# Minibinder design against a YtkA-like domain

A phenylalanine lies among charged and aliphatic side chains on a β-sheet of the target, the YtkA-like domain-containing protein of Planctomycetes bacterium Poly30. A 79-residue minibinder is modelled against this sheet and a neighbouring loop. All structures and binding effects here are computed predictions, not experimental results.

Target sequence: MLLASGAAWLTGACSDSTDRTQGIRAALRFEPAPHVGTVHCTVALTDASGDLAACTDVELEATMNHAGMVPVFASAHPEGDGVFTSTLEFTMGGDWILFVRGKTDDGRAFETVSDVPGVRHLPKTAAPDSVPAPGPGE

Starting binder: DYYYMYKYAYEKAEYFKEYLKKNGKTIKVANIFPLKGLDFYIRIVYKDNDEYYKIKFYFKKGKKKDDFILQKIKLKKIN

In silico complex, binder last:
């Protein structure tokens, strides 16, 4: 029962989902820019009208296309209607994705996904870099 | 034991990723999540026409040490 026969399966699975894009969207801001290590993340959650949306139980999951990797989880702290902050630990260089999950104030669960491309090691020192690429000093 | 579960799951994850790629999907992530006992699921997130999808393949431990049975597939559009 693989994807080759999955047209019927995909149709059934689609009827199993109610998290259409009618709900919440996430805008992400990172400080500093995403790098291997600890990064501060600000999340603005908006409804379909573009208004900031009050949400609860907001959690982040970051992961990569690496089967042996354990995803990174973090809770988000509310800062005001629809704005949240969190701290993420990017464990490897590369292209990541970030899920934002939570509940709207009317109790509906939501899930969003964003790309976080090009996560790199920061230079070990702040001095001008004499090595061609960051990372070997971790 | 977990050795056979992860070996099987990794091979299946590669097969599913290749199938999706051949059908024009861009693989974003693939992860293996253990469940109770030696059951597990494989989650693949892929992009198709600027939309993200999450597909989960649930497996139950079969009768032989290296035998696992696909139980269900769940697909959900994200974003």
């Amino acid at each position: 029962m693989l994807l080759a026969s999955g047209a019927a399966w995909l149709t059934g699975a689609c009827s199993d989902s109610t998290d259409r894009t009618q709900g919440i969207r996430a805008a992400l801001r990172f400080e500093p820019a995403p790098h291997v290590g600890t990064v501060h993340c600000t999340v603005a959650l908006t409804d379909a009208s573009g208004d900031l949306a009050a949400c609860t139980d907001v959690e982040l999951e970051a992961t990569m296309n690496h089967a042996g990797m354990v995803p990174v989880f973090a809770s988000a702290h509310p800062e005001g209607d629809g704005v949240f902050t969190s701290t993420l630990e990017f464990t490897m260089g590369g292209d990541w994705i970030l899920f934002v999950r939570g509940k709207t104030d009317d109790g509906r669960a939501f899930e969003t996904v964003s790309d976080v491309p090009g996560v790199r090691h920061l230079p070990k020192t702040a001095a001008p870099d004499s090595v061609p690429a960051p990372g070997p000093g971790e | 034991d977990y050795y056979y579960m992860y070996k099987y799951a990794y091979e299946k994850a590669e097969y599913f990723k290749e199938y999706l790629k051949k059908n024009g999907k861009t693989i974003k992530v693939a992860n293996i999540f253990p469940l109770k006992g030696l059951d597990f699921y494989i989650r693949i997130v892929y992009k198709d026409n600027d939309e993200y999808y999450k597909i989960k393949f649930y497996f139950k431990k079969g009768k032989k040490k290296d035998d696992f049975i696909l139980q269900k597939i769940k697909l959900k559009k994200i974003n």

Mutations are in the binder, and target residues are identified as such. Each step is built on and compared with the current lead, initially the starting binder.

## 1. V45I/L75F

V45I/L75F is predicted to impair binding. Val45, on the binder's second strand, rests against target Ile97 and Phe99, while Leu75, on the fourth, only grazes the target. Both side chains grow, but the variant has no reliable pose to show whether crowding is responsible.

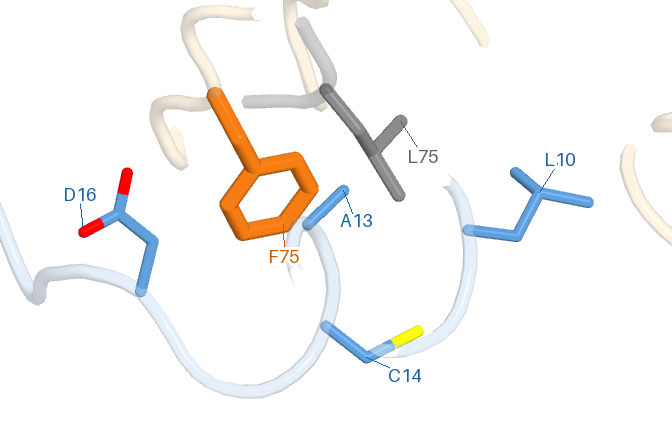
L75F near target Leu10, Ala13, Cys14 and Asp16, with the old side chain gray, the new one orange and target residues blue. Here and below, any dashes link polar atoms that lie close in one sampled model; the discussion ignores those that don't recur across predictions.

## 2. Y15A/L20E/R43Q

Y15A/L20E/R43Q ranks worse. In the binder's helix, Tyr15 touches target Leu2 and Leu20 has no lasting partner. Arg43, on the second strand, forms a salt bridge with target Glu61 that neutral glutamine cannot reproduce. That loss may contribute, though the variant's placement is uncertain.

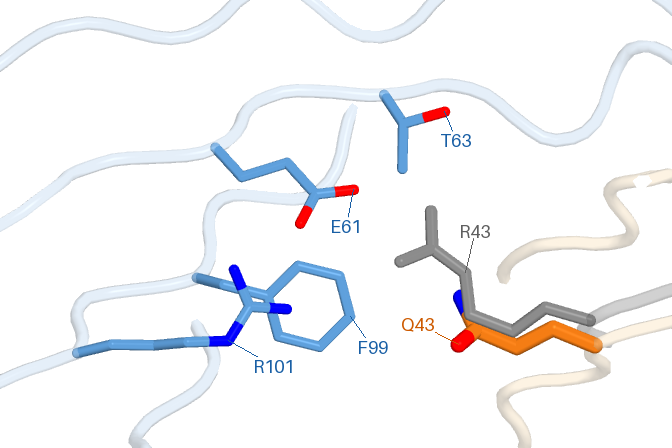
R43Q beside target Glu61, Thr63, Phe99 and Arg101.

## 3. V29A/K54R

With V29A/K54R, the modelled interaction gets much stronger. On the first strand, Ala29 keeps valine's contacts with target Met64 and Ile97 but releases Thr63 and Asn65. Binder Ala30 gains a backbone hydrogen bond to target Met64 and packs against Ala67, while binder Ile27 reaches target Asn65. The smaller side chain may let the strand settle against the loop.

On the third strand, Arg54 retains lysine's salt bridge to target Glu111, despite approaching the like-charged Arg101. Binder Arg43 and Val45 leave target Phe99. Neither mutation is tested alone, and both carry forward in the current lead.

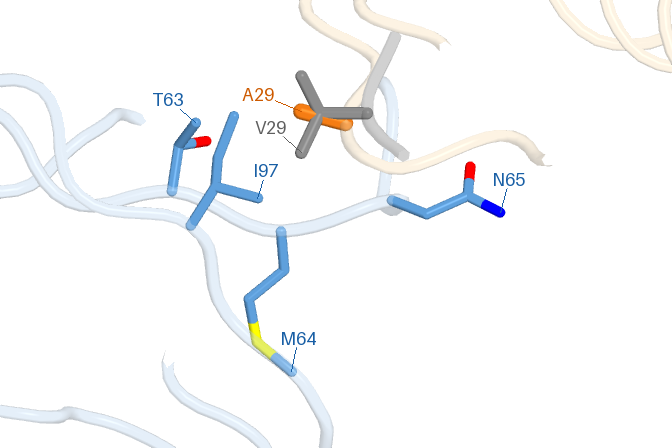
V29A among target Thr63, Met64, Asn65 and Ile97.

## 4. R43Y/R54N/N79R

R43Y/R54N/N79R is far less likely to bind, by the model, and cannot be placed with confidence. It removes the arginines that pair with target Glu61 and Glu111, a plausible cause. The new arginine sits at the binder's C-terminus, where Asn79 only brushes the target.

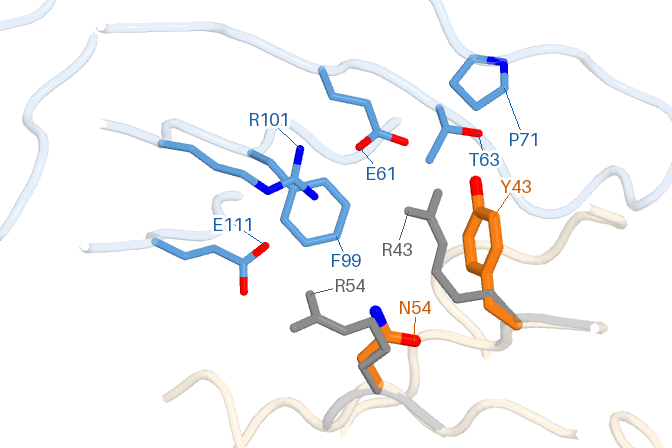
R43Y/R54N laid onto the earlier pose, near target Glu61, Phe99, Arg101 and Glu111.

## 5. E11K/G37D/K65D

E11K/G37D/K65D is predicted to be neutral and is not kept. These helix and loop positions make no persistent target contact before or after, which probably explains why their charges can change.

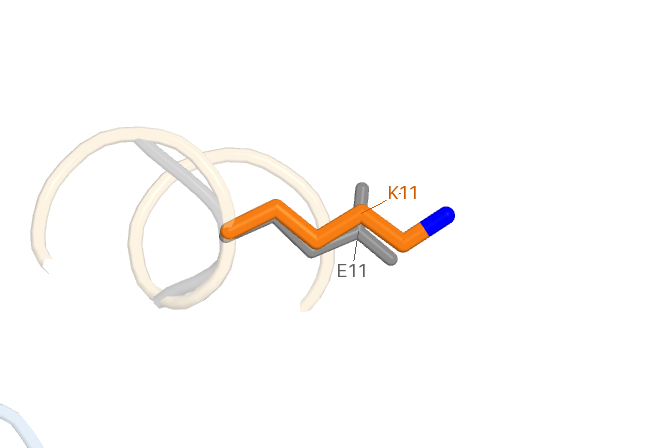
E11K, with the old binder laid onto the new pose and no target residue close enough to draw.

## 6. A30S/R43K

A30S/R43K is predicted to be strongly deleterious. Ser30 keeps the backbone bond to target Met64 and adds a hydrogen bond to Asn65, but loses alanine's backbone bond and packing with Ala67. Lys43 still pairs with target Glu61, so preserving that charge pair is not enough. The altered fit against the loop may be the cost.

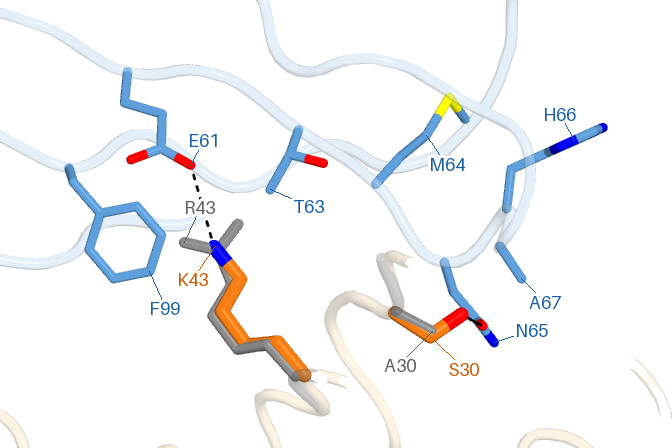
A30S/R43K with target Glu61, Phe99 and the stretch from Thr63 to Ala67.

## 7. K28Y/I78W/N79H

K28Y/I78W/N79H ranks far worse. On the first strand, Tyr28 still lies against target Ile97 but replaces lysine's salt bridge to Asp115 with simple packing. In the binder's tail, Trp78 adds target Thr112 to isoleucine's partners Phe99, Glu111 and Val113, and His79 reaches target Arg20. The extra aromatic contact apparently fails to offset what is lost.

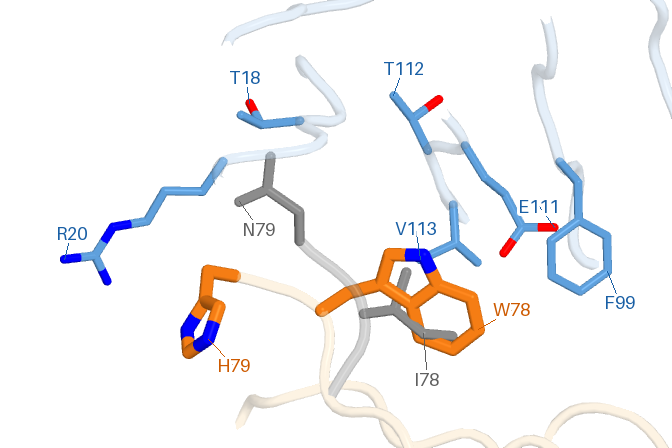
I78W/N79H near target Arg20, Phe99, Glu111 and Val113, with the old binder laid onto the new pose.

## 8. R43F/Y52E

The modelled interaction becomes much weaker with R43F/Y52E, and no dependable pose emerges. Phe43 cannot pair with target Glu61. Tyr52, on the third strand, covers target Val113 and hydrogen-bonds to Asp115, so glutamate there would plausibly sacrifice packing and face a like charge.

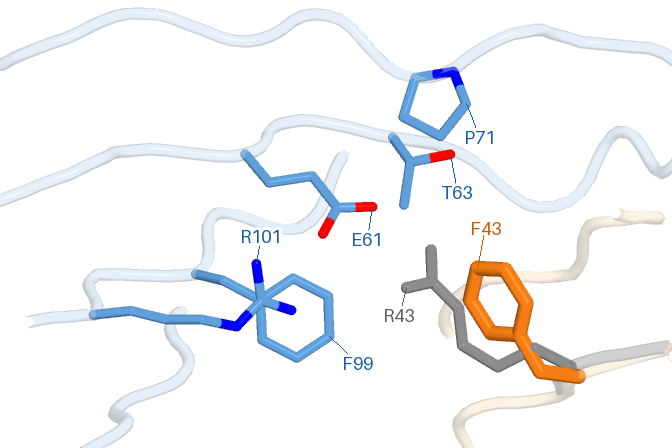
R43F laid onto the earlier pose, beside target Glu61, Thr63, Pro71, Phe99 and Arg101.

## 9. K17R/I32L

K17R/I32L is predicted to impair binding. In the helix, Arg17 preserves lysine's hydrogen bond to target Asn65. On the first strand, Leu32 loses isoleucine's packing and backbone bond with target Ala67, and binder Ala30 lets go of that residue too. Isoleucine's β-branched shape, well suited to strands, may help hold this segment in place.

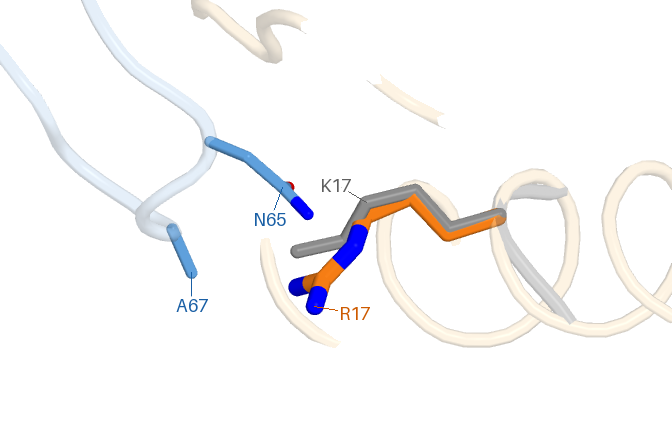
K17R near target Asn65 and Ala67, with the old binder laid onto the new pose.

## 10. A30I/R43H

A30I/R43H is much less likely to bind, by the model. Ile30 packs along target Asn65, His66 and Ala67, yet both it and binder Ile32 lose their backbone bonds to Ala67, suggesting that the bulk displaces the loop. His43 gives up the salt bridge to target Glu61 and only skims Phe99.

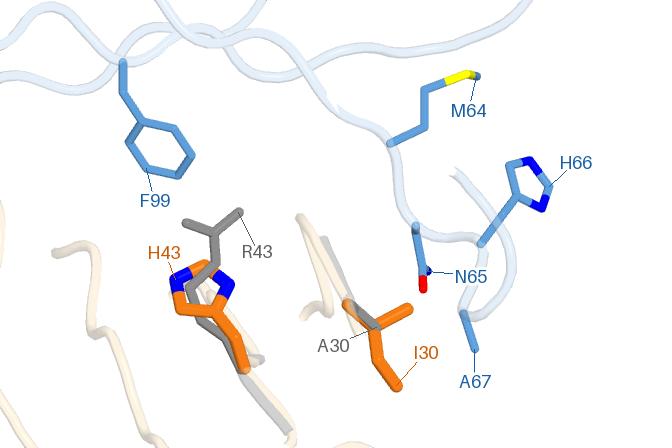
A30I/R43H with target Met64 to Ala67 and Phe99, the old binder laid onto the new pose.

## 11. K28Y/N79H

K28Y/N79H is predicted to impair binding severely, and its pose is unresolved. This repeats step 7 without I78W, so the loss does not require tryptophan. Since Asn79 makes so little contact, removal of the bridge from Lys28 to target Asp115 is the likelier cause.

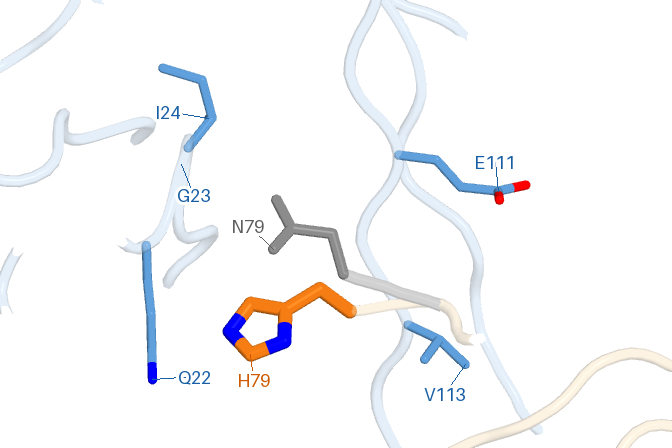
N79H laid onto the earlier pose, near target Gln22, Gly23, Ile24, Glu111 and Val113.

## 12. K17G/I27A/I78A

K17G/I27A/I78A ranks much worse. Gly17 loses the hydrogen bond to target Asn65, and Ala27 trades packing on that residue for a backbone hydrogen bond. Ala78 no longer reaches target Phe99 and scarcely meets Val113. A new salt bridge from binder Glu51 to target Arg20 seemingly cannot repay the lost side-chain contact.

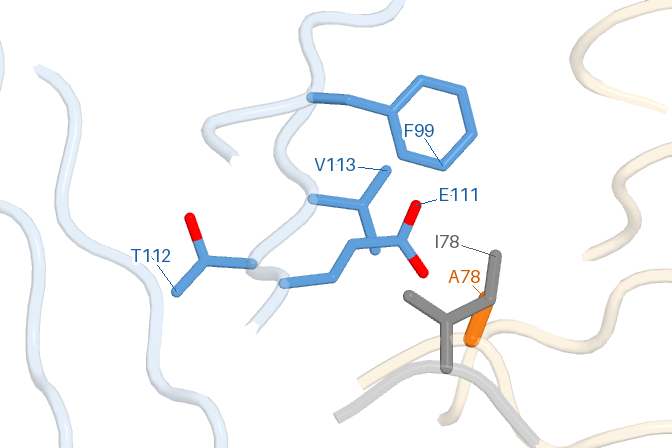
I78A beside target Phe99, Glu111, Thr112 and Val113.

## 13. K28E/A30L/R54M

K28E/A30L/R54M makes the modelled interaction far weaker. Glu28 puts a negative charge beside target Asp115, and Met54 exchanges the salt bridge to target Glu111 for packing on Phe99. With Leu30, the backbone bonds from binder positions 30 and 32 to target Ala67 disappear, as in step 10. Any of these could contribute.

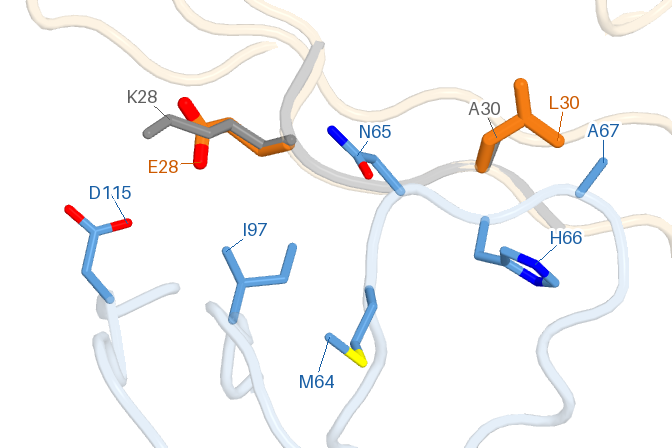
A30L/K28E near target Met64 to Ala67, Ile97 and Asp115, with the old binder laid onto the new pose.

## 14. A30R/R43P/I78A

A30R/R43P/I78A is predicted to be highly deleterious, leaving no trustworthy pose. Arginine is probably too large for Ala30's place against the target loop. Proline removes the charge facing target Glu61 and may distort the strand, while Ala78 offers little to cover target Phe99.

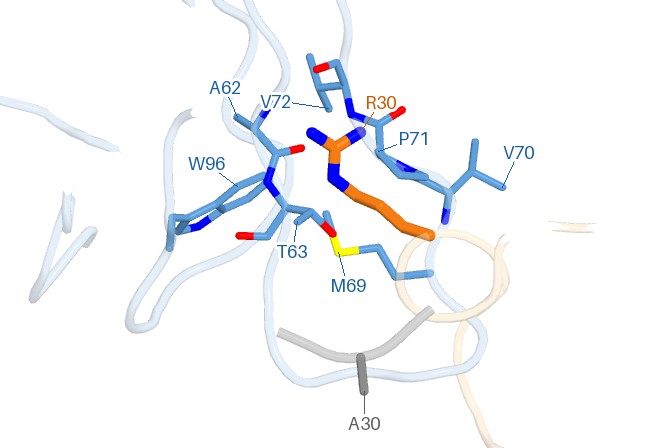
A30R laid onto the earlier pose, near target Thr63, Met69, Pro71 and Trp96.

## 15. I27Q/N31I/Y52W

I27Q/N31I/Y52W ranks worse. Gln27 adds hydrogen bonding to target Asn65, which loses its bond to binder Lys17. Ile31 still touches target Pro71 but lacks asparagine's hydrogen bonds to Thr63 and the Met69 backbone. Trp52 packs more broadly but drops the hydrogen bond to target Asp115. The polar losses may outweigh the gains.

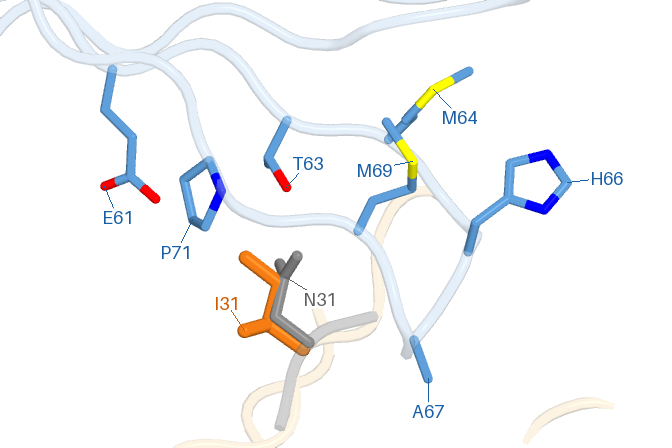
N31I among target Thr63, Met64, Ala67, Met69 and Pro71.

## 16. N31Y/R43N

By the model, N31Y/R43N is far less likely to bind, and its position on the target is uncertain. Tyrosine may not fit where the compact Asn31 bonds to target Thr63, and Asn43 has no charge to offer target Glu61.

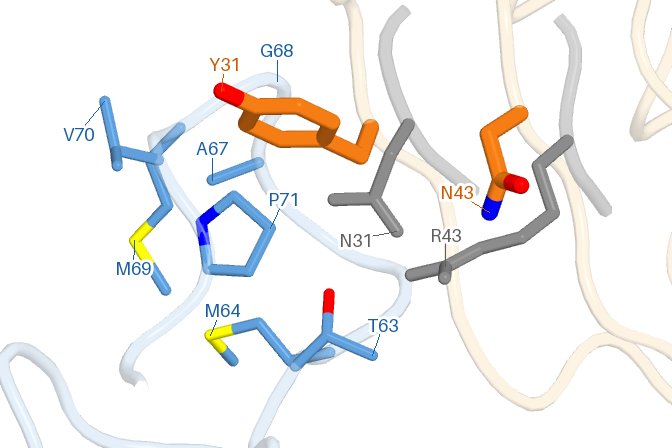
N31Y/R43N near target Thr63, Met64, Ala67, Met69 and Pro71.

## 17. A13V/Y19E/Q71K

A13V/Y19E/Q71K is predicted to improve binding and becomes the current lead. In the helix, Val13 packs against target Ala67, which alanine only grazed, and binder Tyr10 gains contact with target Gly68. Binder Ala30 loses its packing on target Ala67, and binder Asn31 its bond to target Met69. Positions 19 and 71 stay off the interface, so a closer fit of helix to loop is a plausible explanation, though A13V is not isolated.

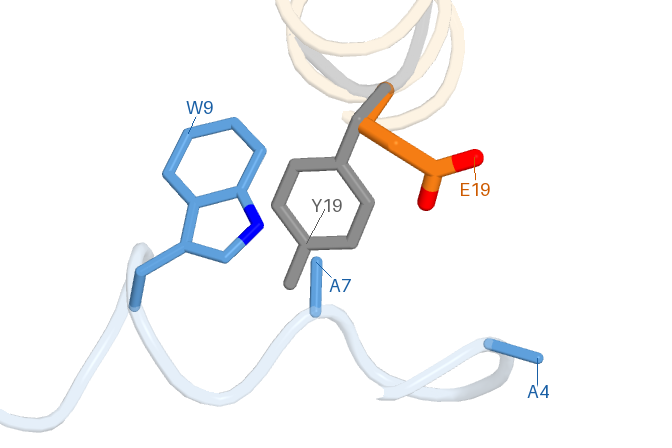
Y19E with target Ala4, Ala7 and Trp9, the old binder laid onto the new pose.

## 18. K17L/Y52L/N79Y

K17L/Y52L/N79Y is predicted to weaken binding greatly. Leu17 swaps the hydrogen bond to target Asn65 for packing on Ala67, Leu52 keeps target Val113 but cannot bond to Asp115, and Tyr79 makes only glancing contact. The pose shifts, and binder Ala30's backbone bonds to target His66 and Ala67 give way to one with Gly68. The lost polar groups may have helped fix the alignment.

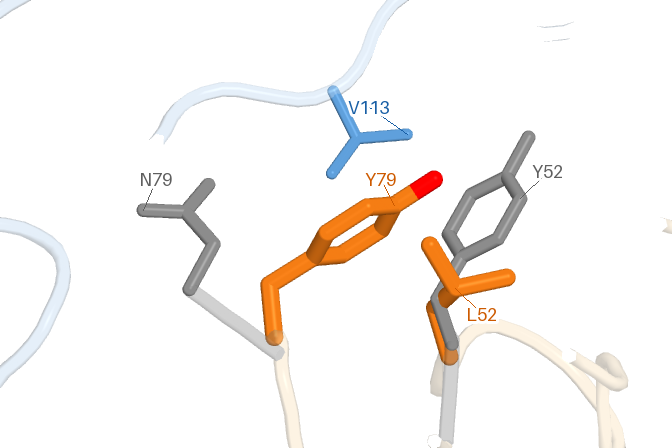
N79Y/Y52L near target Val113, with the old binder laid onto the new pose.

## What this target wants from a binder

The best design comes from step 17 and carries A13V/Y19E/V29A/K54R/Q71K. It ranks far better than the start, with a confidently predicted interface.

Final binder: DYYYMYKYAYEKVEYFKEELKKNGKTIKAANIFPLKGLDFYIRIVYKDNDEYYRIKFYFKKGKKKDDFILKKIKLKKIN

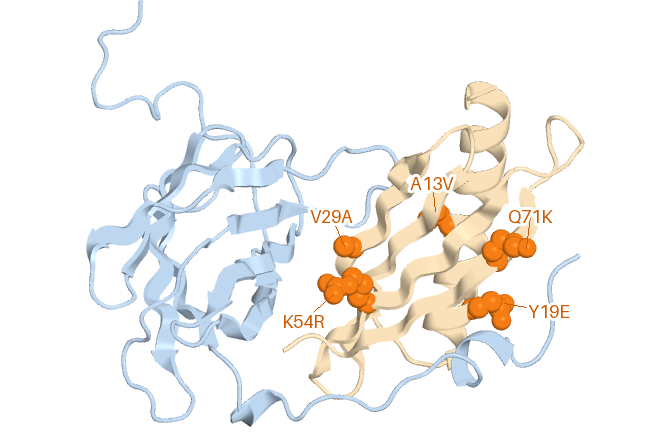
The final complex, with the target pale blue, the binder pale orange and side chains that differ from the start as orange spheres.

The predictions favor a binder strand lying close along the target loop from Met64 to Ala67, with backbone hydrogen bonds from binder positions 30 and 32. Alanines at 29 and 30, a compact polar Asn31 and a β-branched Ile32 suit this strand. From the helix, Val13 covers target Ala67 and Lys17 bonds to target Asn65.

On the sheet, the predictions favor positive side chains at binder positions 28, 43 and 54, facing target Asp115, Glu61 and Glu111 respectively. Binder Val45 and Ile78 cover target Ile97 and Phe99, while binder Tyr52 combines packing on target Val113 with a hydrogen bond to Asp115.

The predictions argue against enlarging position 30, shrinking 78, placing acids near target Asp115, or trading salt bridges and hydrogen bonds for hydrophobic bulk. Because every step combines mutations, these preferences for individual positions remain inferences.